Reading side-chain swaps in a minibinder for shikimate kinase

The target is shikimate kinase from Alkalibacterium.

Target sequence: MTNILLIGLTGSGKTTVGQALSEQLNLTFTDMDAYIEERAGQRIPVLFEKGENHFRELESKACRELAQQSGQVISTGGGAVVRQENHPWLKQDSFIIWLNRPVEQIARDIDTGHRPLLKDGVDRLYALYAKRKDLYAELADLVVDNSGSLEETLELILSQLPETLRKGDKR

Starting binder: MTREEILREMELLLEEYRRRNSEEEYRAFARRLREAIAGMSDDDLFELYISFNFSIFHGGRLR

This is the structural model for those sequences.
């Protein structure tokens, strides 16, 4: 069974959409960041204590391990696509969906509940998007706009998902 | 956002973490977080800030 991978910026809705999609398809949902934390026995910020490369090695290991599994909807970390060495594992027996959520909507949700994100924070989010959009586009089998409701996004995915994946049944 | 601005926002998130957790948990987490972010690139730090913000205020939804 092919895995379904959700890629996109942090804040694009990968976890929420991924969980709902897995329920619709009767597939296991895996959050890659939670998977890394469980396997490492540490929270992600703590994993950076030994340097960025240490975390990125654990992230690459997660990509390889999850590629050996099947029948999952996987929410990837926003930066999992950055290292080229991860790409073969992300592509292995997978259908990759880029959740493309408008940057201004992501920025609105970053608000601490009491203060909006400053303009230069919004600009930085656009800069991050600009750095990564070509990587997401290159990897994606399907690009889905996630500017609407959860139900609207699920309809877009399900209407464009290959029939073999829509049923959730074993082939 | 400059790196300094992100760090100030991270400190505000740490204060919220402190309100939601024991003082012992806060001190251990804050020490490790501050040590970890010293070596992060600006992009990784910004993404961590977003992820931490969503963890605090949205229960991890929308990530």
């Amino acid at each position: 069974m092919t895995n379904i991978l959700l890629i996109g910026l942090t804040g694009s809705g990968k976890t929420t959409v991924g969980q709902a999609l897995s329920e619709q398809l009767n597939l296991t949902f895996t959050d890659m960041d939670a998977y890394i934390e469980e396997r490492a026995g540490q929270r992600i910020p703590v994993l950076f204590e030994k340097g960025e490369n240490h975390f990125r090695e654990l992230e690459s290991k997660a990509c390889r391990e999850l590629a050996q599994q099947s029948g999952q909807v996987i929410s990837t970390g926003g930066g999992a696509v950055v290292r080229q060495e991860n790409h073969p594992w992300l592509k292995q027996d997978s259908f990759i969906i880029w959740l493309n959520r408008p940057v201004e909507q992501i920025a609105r949700d970053i608000d601490t509940g009491h203060r909006p994100l400053l303009k230069d924070g919004v600009d930085r989010l656009y800069a991050l998007y600009a750095k990564r959009k070509d990587l997401y586009a290159e990897l994606a089998d399907l690009v889905v706009d996630n500017s609407g409701s959860l139900e609207e996004t699920l309809e877009l995915i399900l209407s464009q998902l290959p029939e073999t994946l829509r049923k959730g049944d074993k082939r | 956002m400059t790196r300094e601005e992100i760090l100030r926002e991270m400190e505000l998130l740490l204060e919220e973490y402190r309100r939601r957790n024991s003082e012992e948990e806060y001190r251990a987490f804050a020490r490790r977080l501050r040590e970890a972010i010293a070596g992060m690139s600006d992009d990784d730090l910004f993404e961590l800030y977003i992820s931490f913000n969503f963890s605090i205020f949205h229960g991890g939804r929308l990530r």

All structures here are computed, and every effect on binding is judged from those models rather than measured.

Q: The first mutant makes the swaps Y17N and F46Y in the starting binder. Tyr17 only grazes the target's Arg43, while Phe46, on the binder's third helix, rests against the target's Arg124 and Leu125. What should follow?

A: The pair is expected to hurt badly, and the starting design remains the current lead. The mutant has no reliable modelled placement on the target. A hydroxyl at position 46 may suit that greasy contact poorly, but losing Tyr17 could also matter.

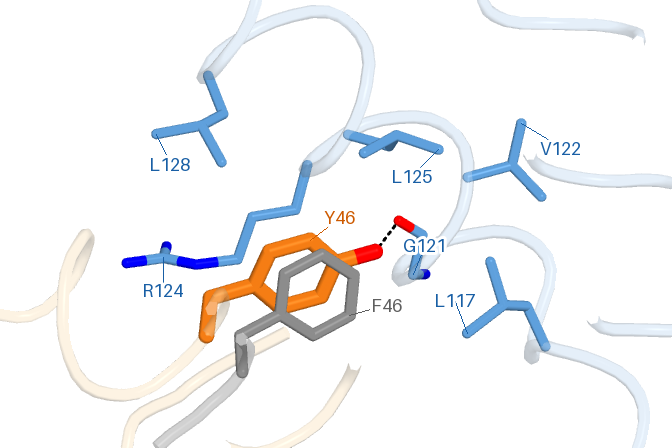
F46Y is shown near the target's Arg124, Leu125 and Leu128, with the old side chain gray, the new one orange and target residues blue. Each close-up shows one of several predicted models, with close polar atoms joined by dashes; only those that persist from model to model count as bonds in the text.

Q: What about L12A, M40L and N53Y? In the binder, Leu12 brushes the target's Arg115, the loop residue Met40 lies against the target's Phe48, and Asn53 meets the target's Ile110.

A: These swaps are expected to hurt. The model cannot settle on a docked position, so there are no trustworthy contacts to explain the loss.

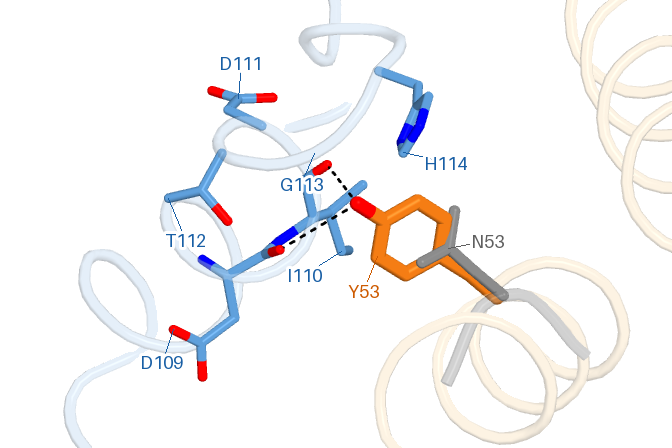
N53Y is shown with target residues Asp109 through His114.

Q: How do F29M, A36R and F46H fare? On the binder's second helix, Phe29 has no consistent partner and Ala36 sits against the target's Pro45. Phe46 contacts the target's Arg124 and Leu125.

A: This set is expected to hurt, and its placement is uncertain too. Arginine may be too bulky for the alanine's spot. Both replacements of Phe46 add polarity, which hints that a nonpolar ring belongs there, though neither comes alone.

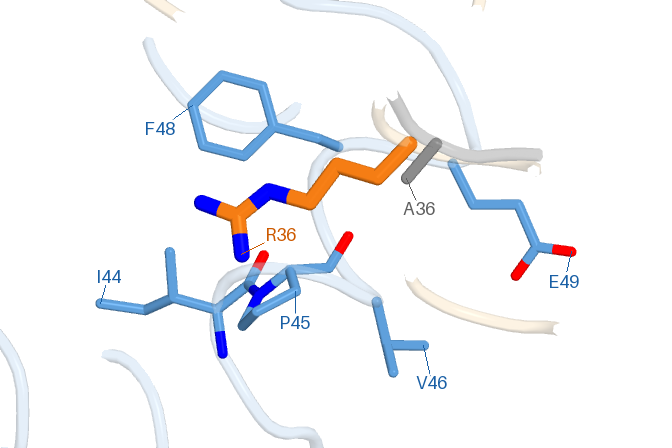
A36R, with the mutant laid onto the earlier design's pose, is shown near the target's Pro45, Val46, Phe48 and Glu49.

Q: What happens with D44T, H58Y and R61P? The binder's Asp44 touches the target's Phe48 and forms a salt bridge with its Arg56, but lies close to the like charge of its Glu52. The binder's His58 hydrogen-bonds to the backbone of the target's Asp109, and Arg61 skims the target's Thr16.

A: Together they are expected to help, and this mutant becomes the current lead. Thr44 stays against the target's Phe48 and hydrogen-bonds to both Glu52 and Arg56, plausibly relieving repulsion, since a neutral hydroxyl can partner either charge. Tyr58 keeps the backbone bond, leans on the target's Asp109 and Gly113, and bonds to its Thr112. Pro61 has no steady contact. The gain comes despite some lost hydrogen bonds elsewhere, and the credit cannot be divided.

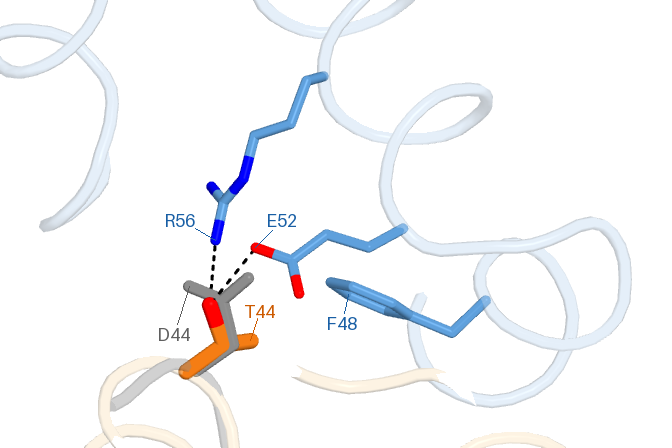
D44T is shown with the target's Phe48, Glu52 and Arg56.

Q: In the current lead, Asn53 only just reaches the target's Ile110, and the terminal Arg63 brushes the target's Thr15 and Asp33. What do N53Y and R63N do?

A: They are expected to hurt. Tyr53 settles against the target's Ile110 and Arg115 and hydrogen-bonds to the backbone there and at His114, while Asn63 skims the target from Gly11 to Thr15. The binder's second helix, however, loses contact with the target's Val46 and Phe48. The large ring may shift the binder, gaining in one place at a cost in another.

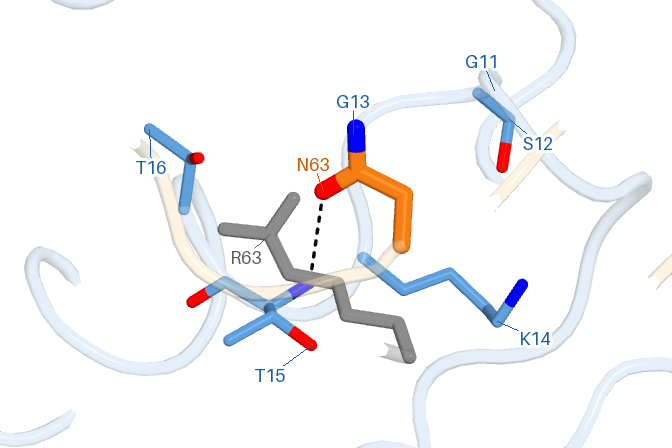
R63N, with the old binder laid onto the new pose, is shown beside target residues Gly11 through Thr16.

Q: R32H and G39K both fall on the binder's second helix. Arg32 rests on the target's Val46 and Glu49, forming a salt bridge with the latter, and Gly39 is in faint contact with the target's Glu52. How does the trade work out?

A: It is expected to help, and both swaps join the current lead. His32 still touches the target's Val46 and hydrogen-bonds to Glu49. Lys39 lies along that same glutamate and bonds to its backbone. Lysine probably adds contact surface that glycine cannot offer, while keeping a positive charge near this acidic patch.

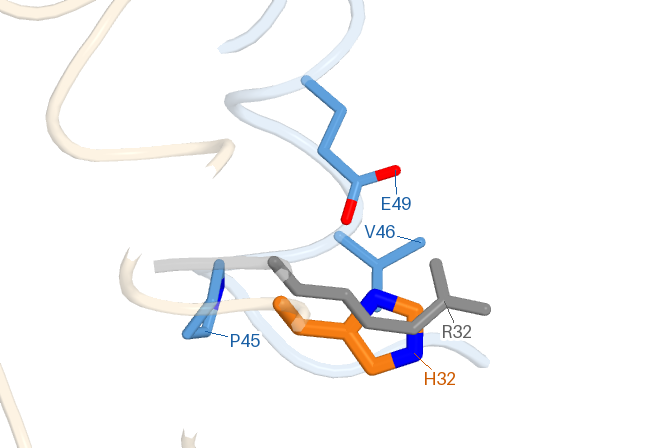
R32H is shown with the target's Pro45, Val46 and Glu49.

Q: The binder's Glu35 presses against the target's Glu49, a like charge, and its Pro61 grazes the target's Asp31. What comes of E35Y and P61Q?

A: Little difference is expected, so the current lead stands. Tyr35 rests on the target's Glu49 without the charge clash, and Gln61 brushes the target's Thr16. The binder's Leu62 gains contacts while its Met1 loses a hydrogen bond, changes that may offset each other.

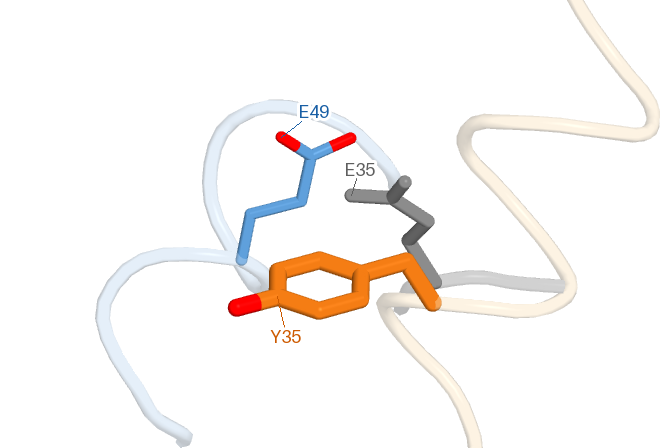
E35Y is shown beside the target's Glu49.

Q: Consider L33I and E47L. The binder's Leu33 lightly touches the target's Pro45. Its Glu47, on the third helix, lies against the target's Leu128 and pairs with the target's Arg132. Which way does this go?

A: The mutant is expected to hurt binding. Ile33 sits more firmly on the target's Pro45, and Leu47 still meets Leu128, but the salt bridge is gone. That lost charge pairing is the likeliest cause.

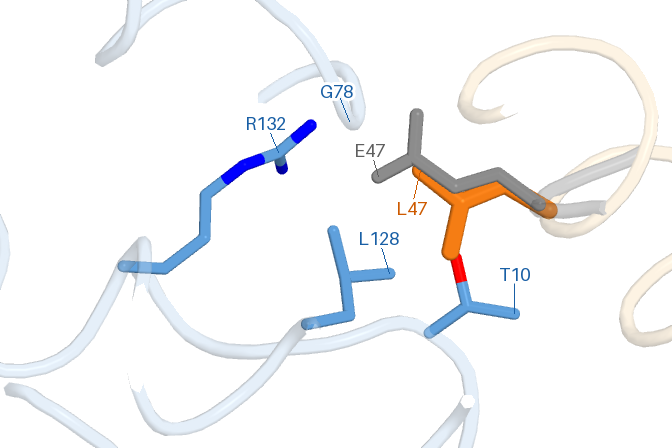
E47L is shown with the target's Thr10, Gly78, Leu128 and Arg132.

Q: What of E25D, E47D and R63N? The binder's Glu25 has no regular partner, Glu47 contacts the target's Leu128 and Arg132, and Arg63 now forms a salt bridge with the target's Asp31.

A: The swaps are expected to leave binding about the same and are not kept. Asp47 preserves the bridge to the target's Arg132 and hydrogen-bonds to its Thr10, suggesting that charge matters more here than length. Asp25 stays out of contact, and Asn63 only brushes the target's Asp31 and Asp33.

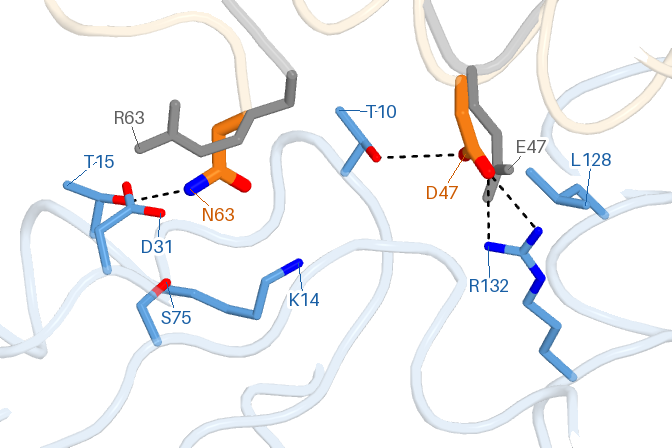
R63N and E47D are shown with target residues including Thr10, Asp31, Leu128 and Arg132.

Q: The binder's His32 touches the target's Val46 and bonds to its Glu49, while Glu47 keeps its hold on the target's Leu128 and Arg132. What is the effect of H32I and E47Y?

A: This combination is expected to hurt. Ile32 lies against the target's Pro45 and Val46. Tyr47 reaches the target's Leu9, Thr10, Gly78 and Leu128 and bonds to the Thr10 backbone. Yet neither retains its link to a charged target side chain, and broader packing apparently does not compensate.

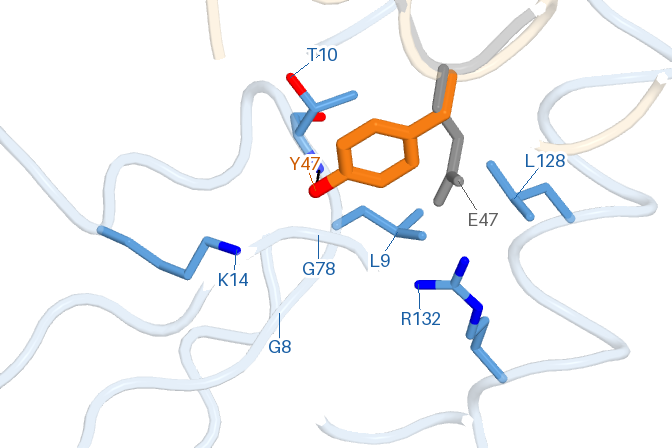
E47Y is shown with target residues including Leu9, Thr10, Gly78, Leu128 and Arg132.

Q: Take E35N, F54M and P61K. The binder's Glu35 faces the target's Glu49, and Pro61 skims the target's Asp31. Phe54, on the binder's third helix, nestles among the target's Gly11, Ile106, Asp109 and Ile110. Where does this land?

A: No clear change is expected, and the current lead stays. Met54 keeps the target's Gly11 and Asp109 but loses both isoleucines. Asn35 removes the like charge, and the backbone of Lys61 bonds to the target's Thr16. Gains and losses may cancel.

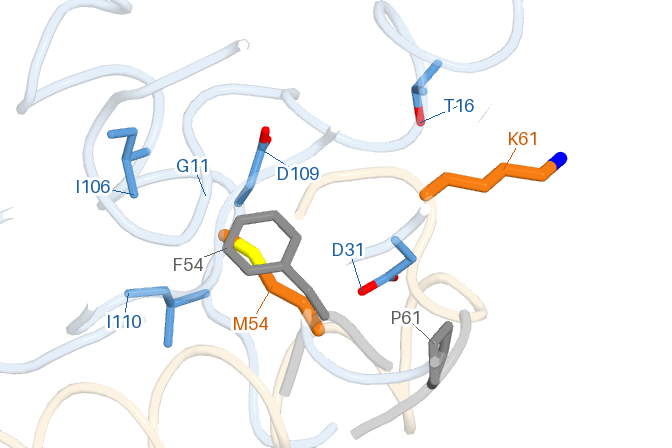
F54M and P61K are shown with the target's Gly11, Thr16, Asp31, Ile106, Asp109 and Ile110.

Q: What about M1H, L13Y and F57L? The binder's Met1 rests on the target's Asp120 and Gly121, and its backbone bonds to the target's Asp120 and Arg124. The binder's Leu13 has no stable contact, and Phe57 lies against the target's Gly113 and His114.

A: These are expected to hurt. His1 and Leu57 both lose steady contact, and Tyr13 merely grazes the target's Arg115. The binder's Tyr58 also lets go of the target's Asp109. Loosening at both ends of the binder is a reasonable explanation.

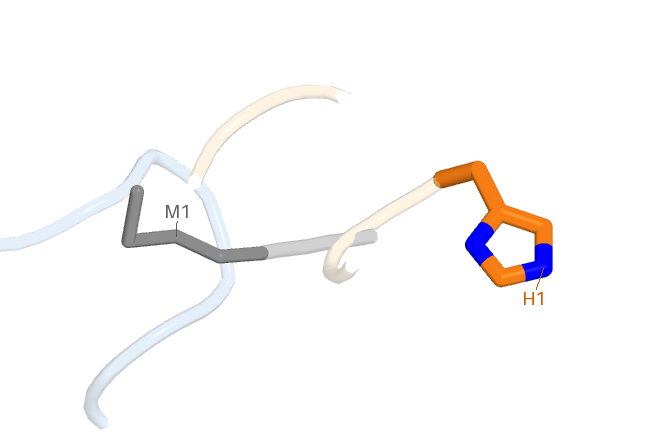
M1H is shown with the old binder laid onto the new pose, and no target residue is close enough to be drawn.

Q: How do L48Y, N53H and R63N compare? The binder's Leu48 has no steady partner, Asn53 just reaches the target's Ile110, and Arg63 pairs with the target's Asp31.

A: They are expected to help, and all three pass into the current lead. Tyr48 brushes the target's Pro45, His53 sits against its Ile110, and Asn63 rests on its Lys14. The binder's Phe29 and Pro61 also gain contact with the target's Arg43 and Thr15, respectively. Histidine may fill the space at position 53 without the bulk of tyrosine. R63N has also appeared in a worse mutant and a neutral one, so its own contribution is unclear.

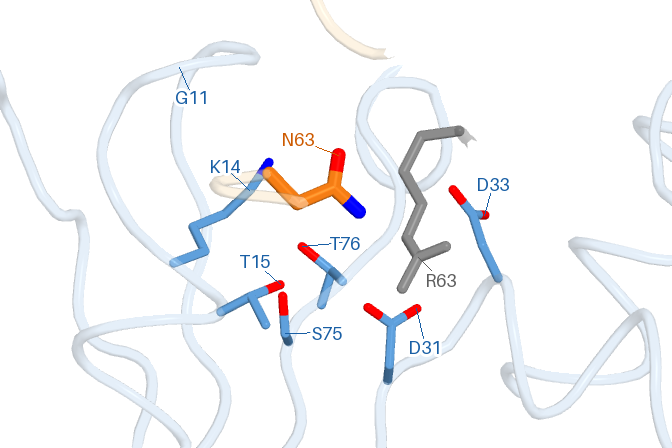
R63N, with the old binder laid onto the new pose, is shown near target residues including Lys14, Thr15, Asp31 and Asp33.

Q: The binder's Glu5 lies near the like charge of the target's Asp120, Leu12 contacts the target's Arg115, and Phe29 rests on the target's Arg43 and Pro45. What follows from E5S, L12Y and F29L?

A: Binding is expected to hold roughly steady, and the swaps are left behind. Ser5 has no regular contact, Tyr12 still meets the target's Arg115, and Leu29 only skims its Pro45. Relief of repulsion may balance the lost packing.

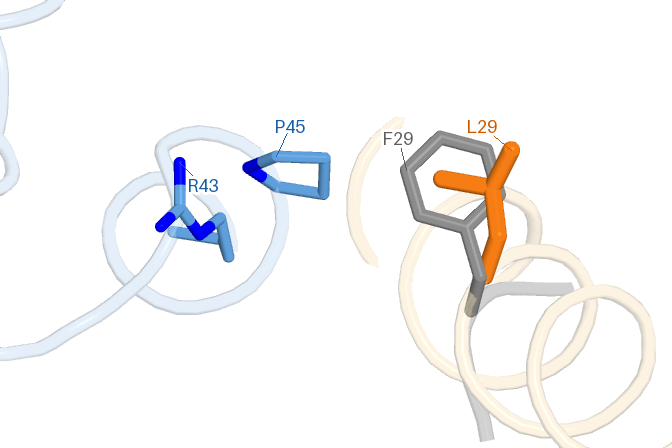
F29L is shown with the target's Arg43 and Pro45.

Q: What do L33M, S41R and N63W bring? The binder's Leu33 sits on the target's Pro45, the loop residue Ser41 hydrogen-bonds to the target's Glu52, and Asn63 rests on the target's Lys14.

A: They are expected to hurt severely. Met33 keeps its contact, and Arg41 even forms a salt bridge with the target's Glu52. However, the binder's Lys39 comes away from the target's Phe48 and Gly51, and Trp63 leaves the target's Lys14, only grazing Thr10. Extra bulk in the loop or tail may disturb the fit.

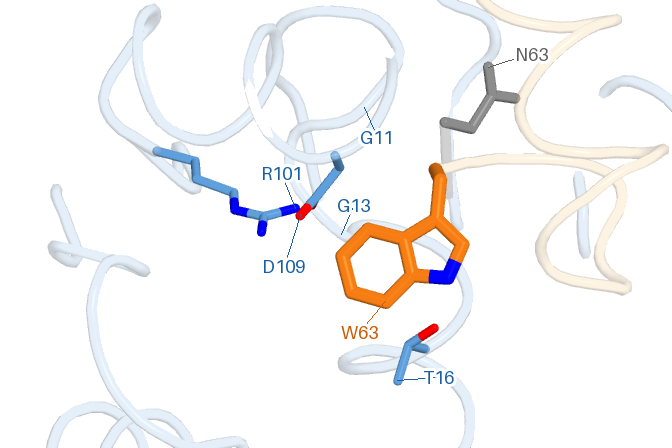
N63W, with the old binder laid onto the new pose, is shown near the target's Gly11, Gly13, Thr16, Arg101 and Asp109.

Q: The binder's Glu9 forms a salt bridge with the target's Arg115, Met40 lies on the target's Phe48, and Asn63 touches the target's Lys14. How do E9Q, M40K and N63Q fare?

A: This mutant is expected to hurt a great deal. Gln9 loses the bridge. Lys40 still contacts the target's Phe48 but brings a charge to a hydrophobic spot. Gln63 leaves the target's Lys14 and only brushes its Asp33 and Ile44. Any of these could contribute.

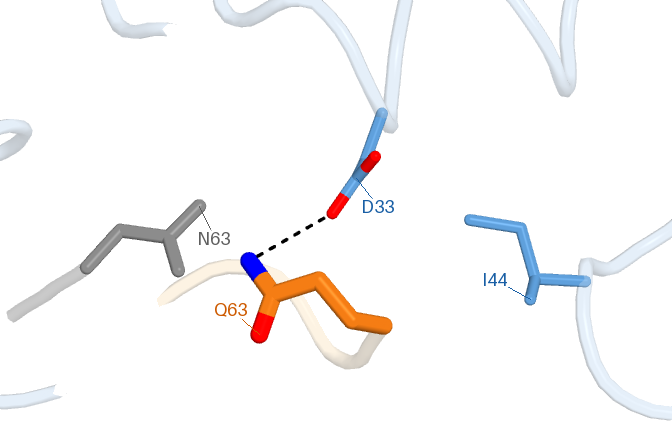
N63Q, with the old binder laid onto the new pose, is shown near the target's Asp33 and Ile44.

The best design overall carries R32H, G39K, D44T, L48Y, N53H, H58Y, R61P and R63N. Its modelled interface is confident, and it is predicted to bind far better than the start.

Final binder: MTREEILREMELLLEEYRRRNSEEEYRAFARHLREAIAKMSDDTLFEYYISFHFSIFYGGPLN

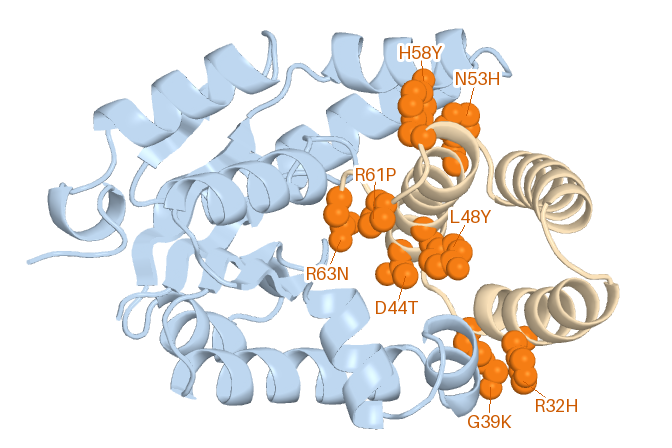
The whole final complex is shown with the target pale blue, the binder pale orange and side chains that differ from the start as orange spheres.

Because the swaps come in groups, lessons about single positions are inferences. The predictions favor a third helix that carries much of the interface, with nonpolar Phe46 against the target's Arg124 and Leu125, and an acid at binder position 47 for the target's Arg132. They favor neutral Thr44 between the target's Glu52 and Arg56, and His53, Phe57 and Tyr58 along the target stretch from Asp109 to His114. Binder position 54 appears to accept either phenylalanine or methionine.

Around that helix, the models favor His32 and Lys39 beside the target's Glu49, Met40 on its Phe48, Glu9 paired with its Arg115, Met1 by its Asp120, and a compact Asn63 at its Lys14. They disfavor mutants with a more polar ring at binder position 46, an uncharged residue at 47, tyrosine at 53, or tryptophan or glutamine at 63. Added contacts do not by themselves predict a gain, particularly when existing ones are given up to make them.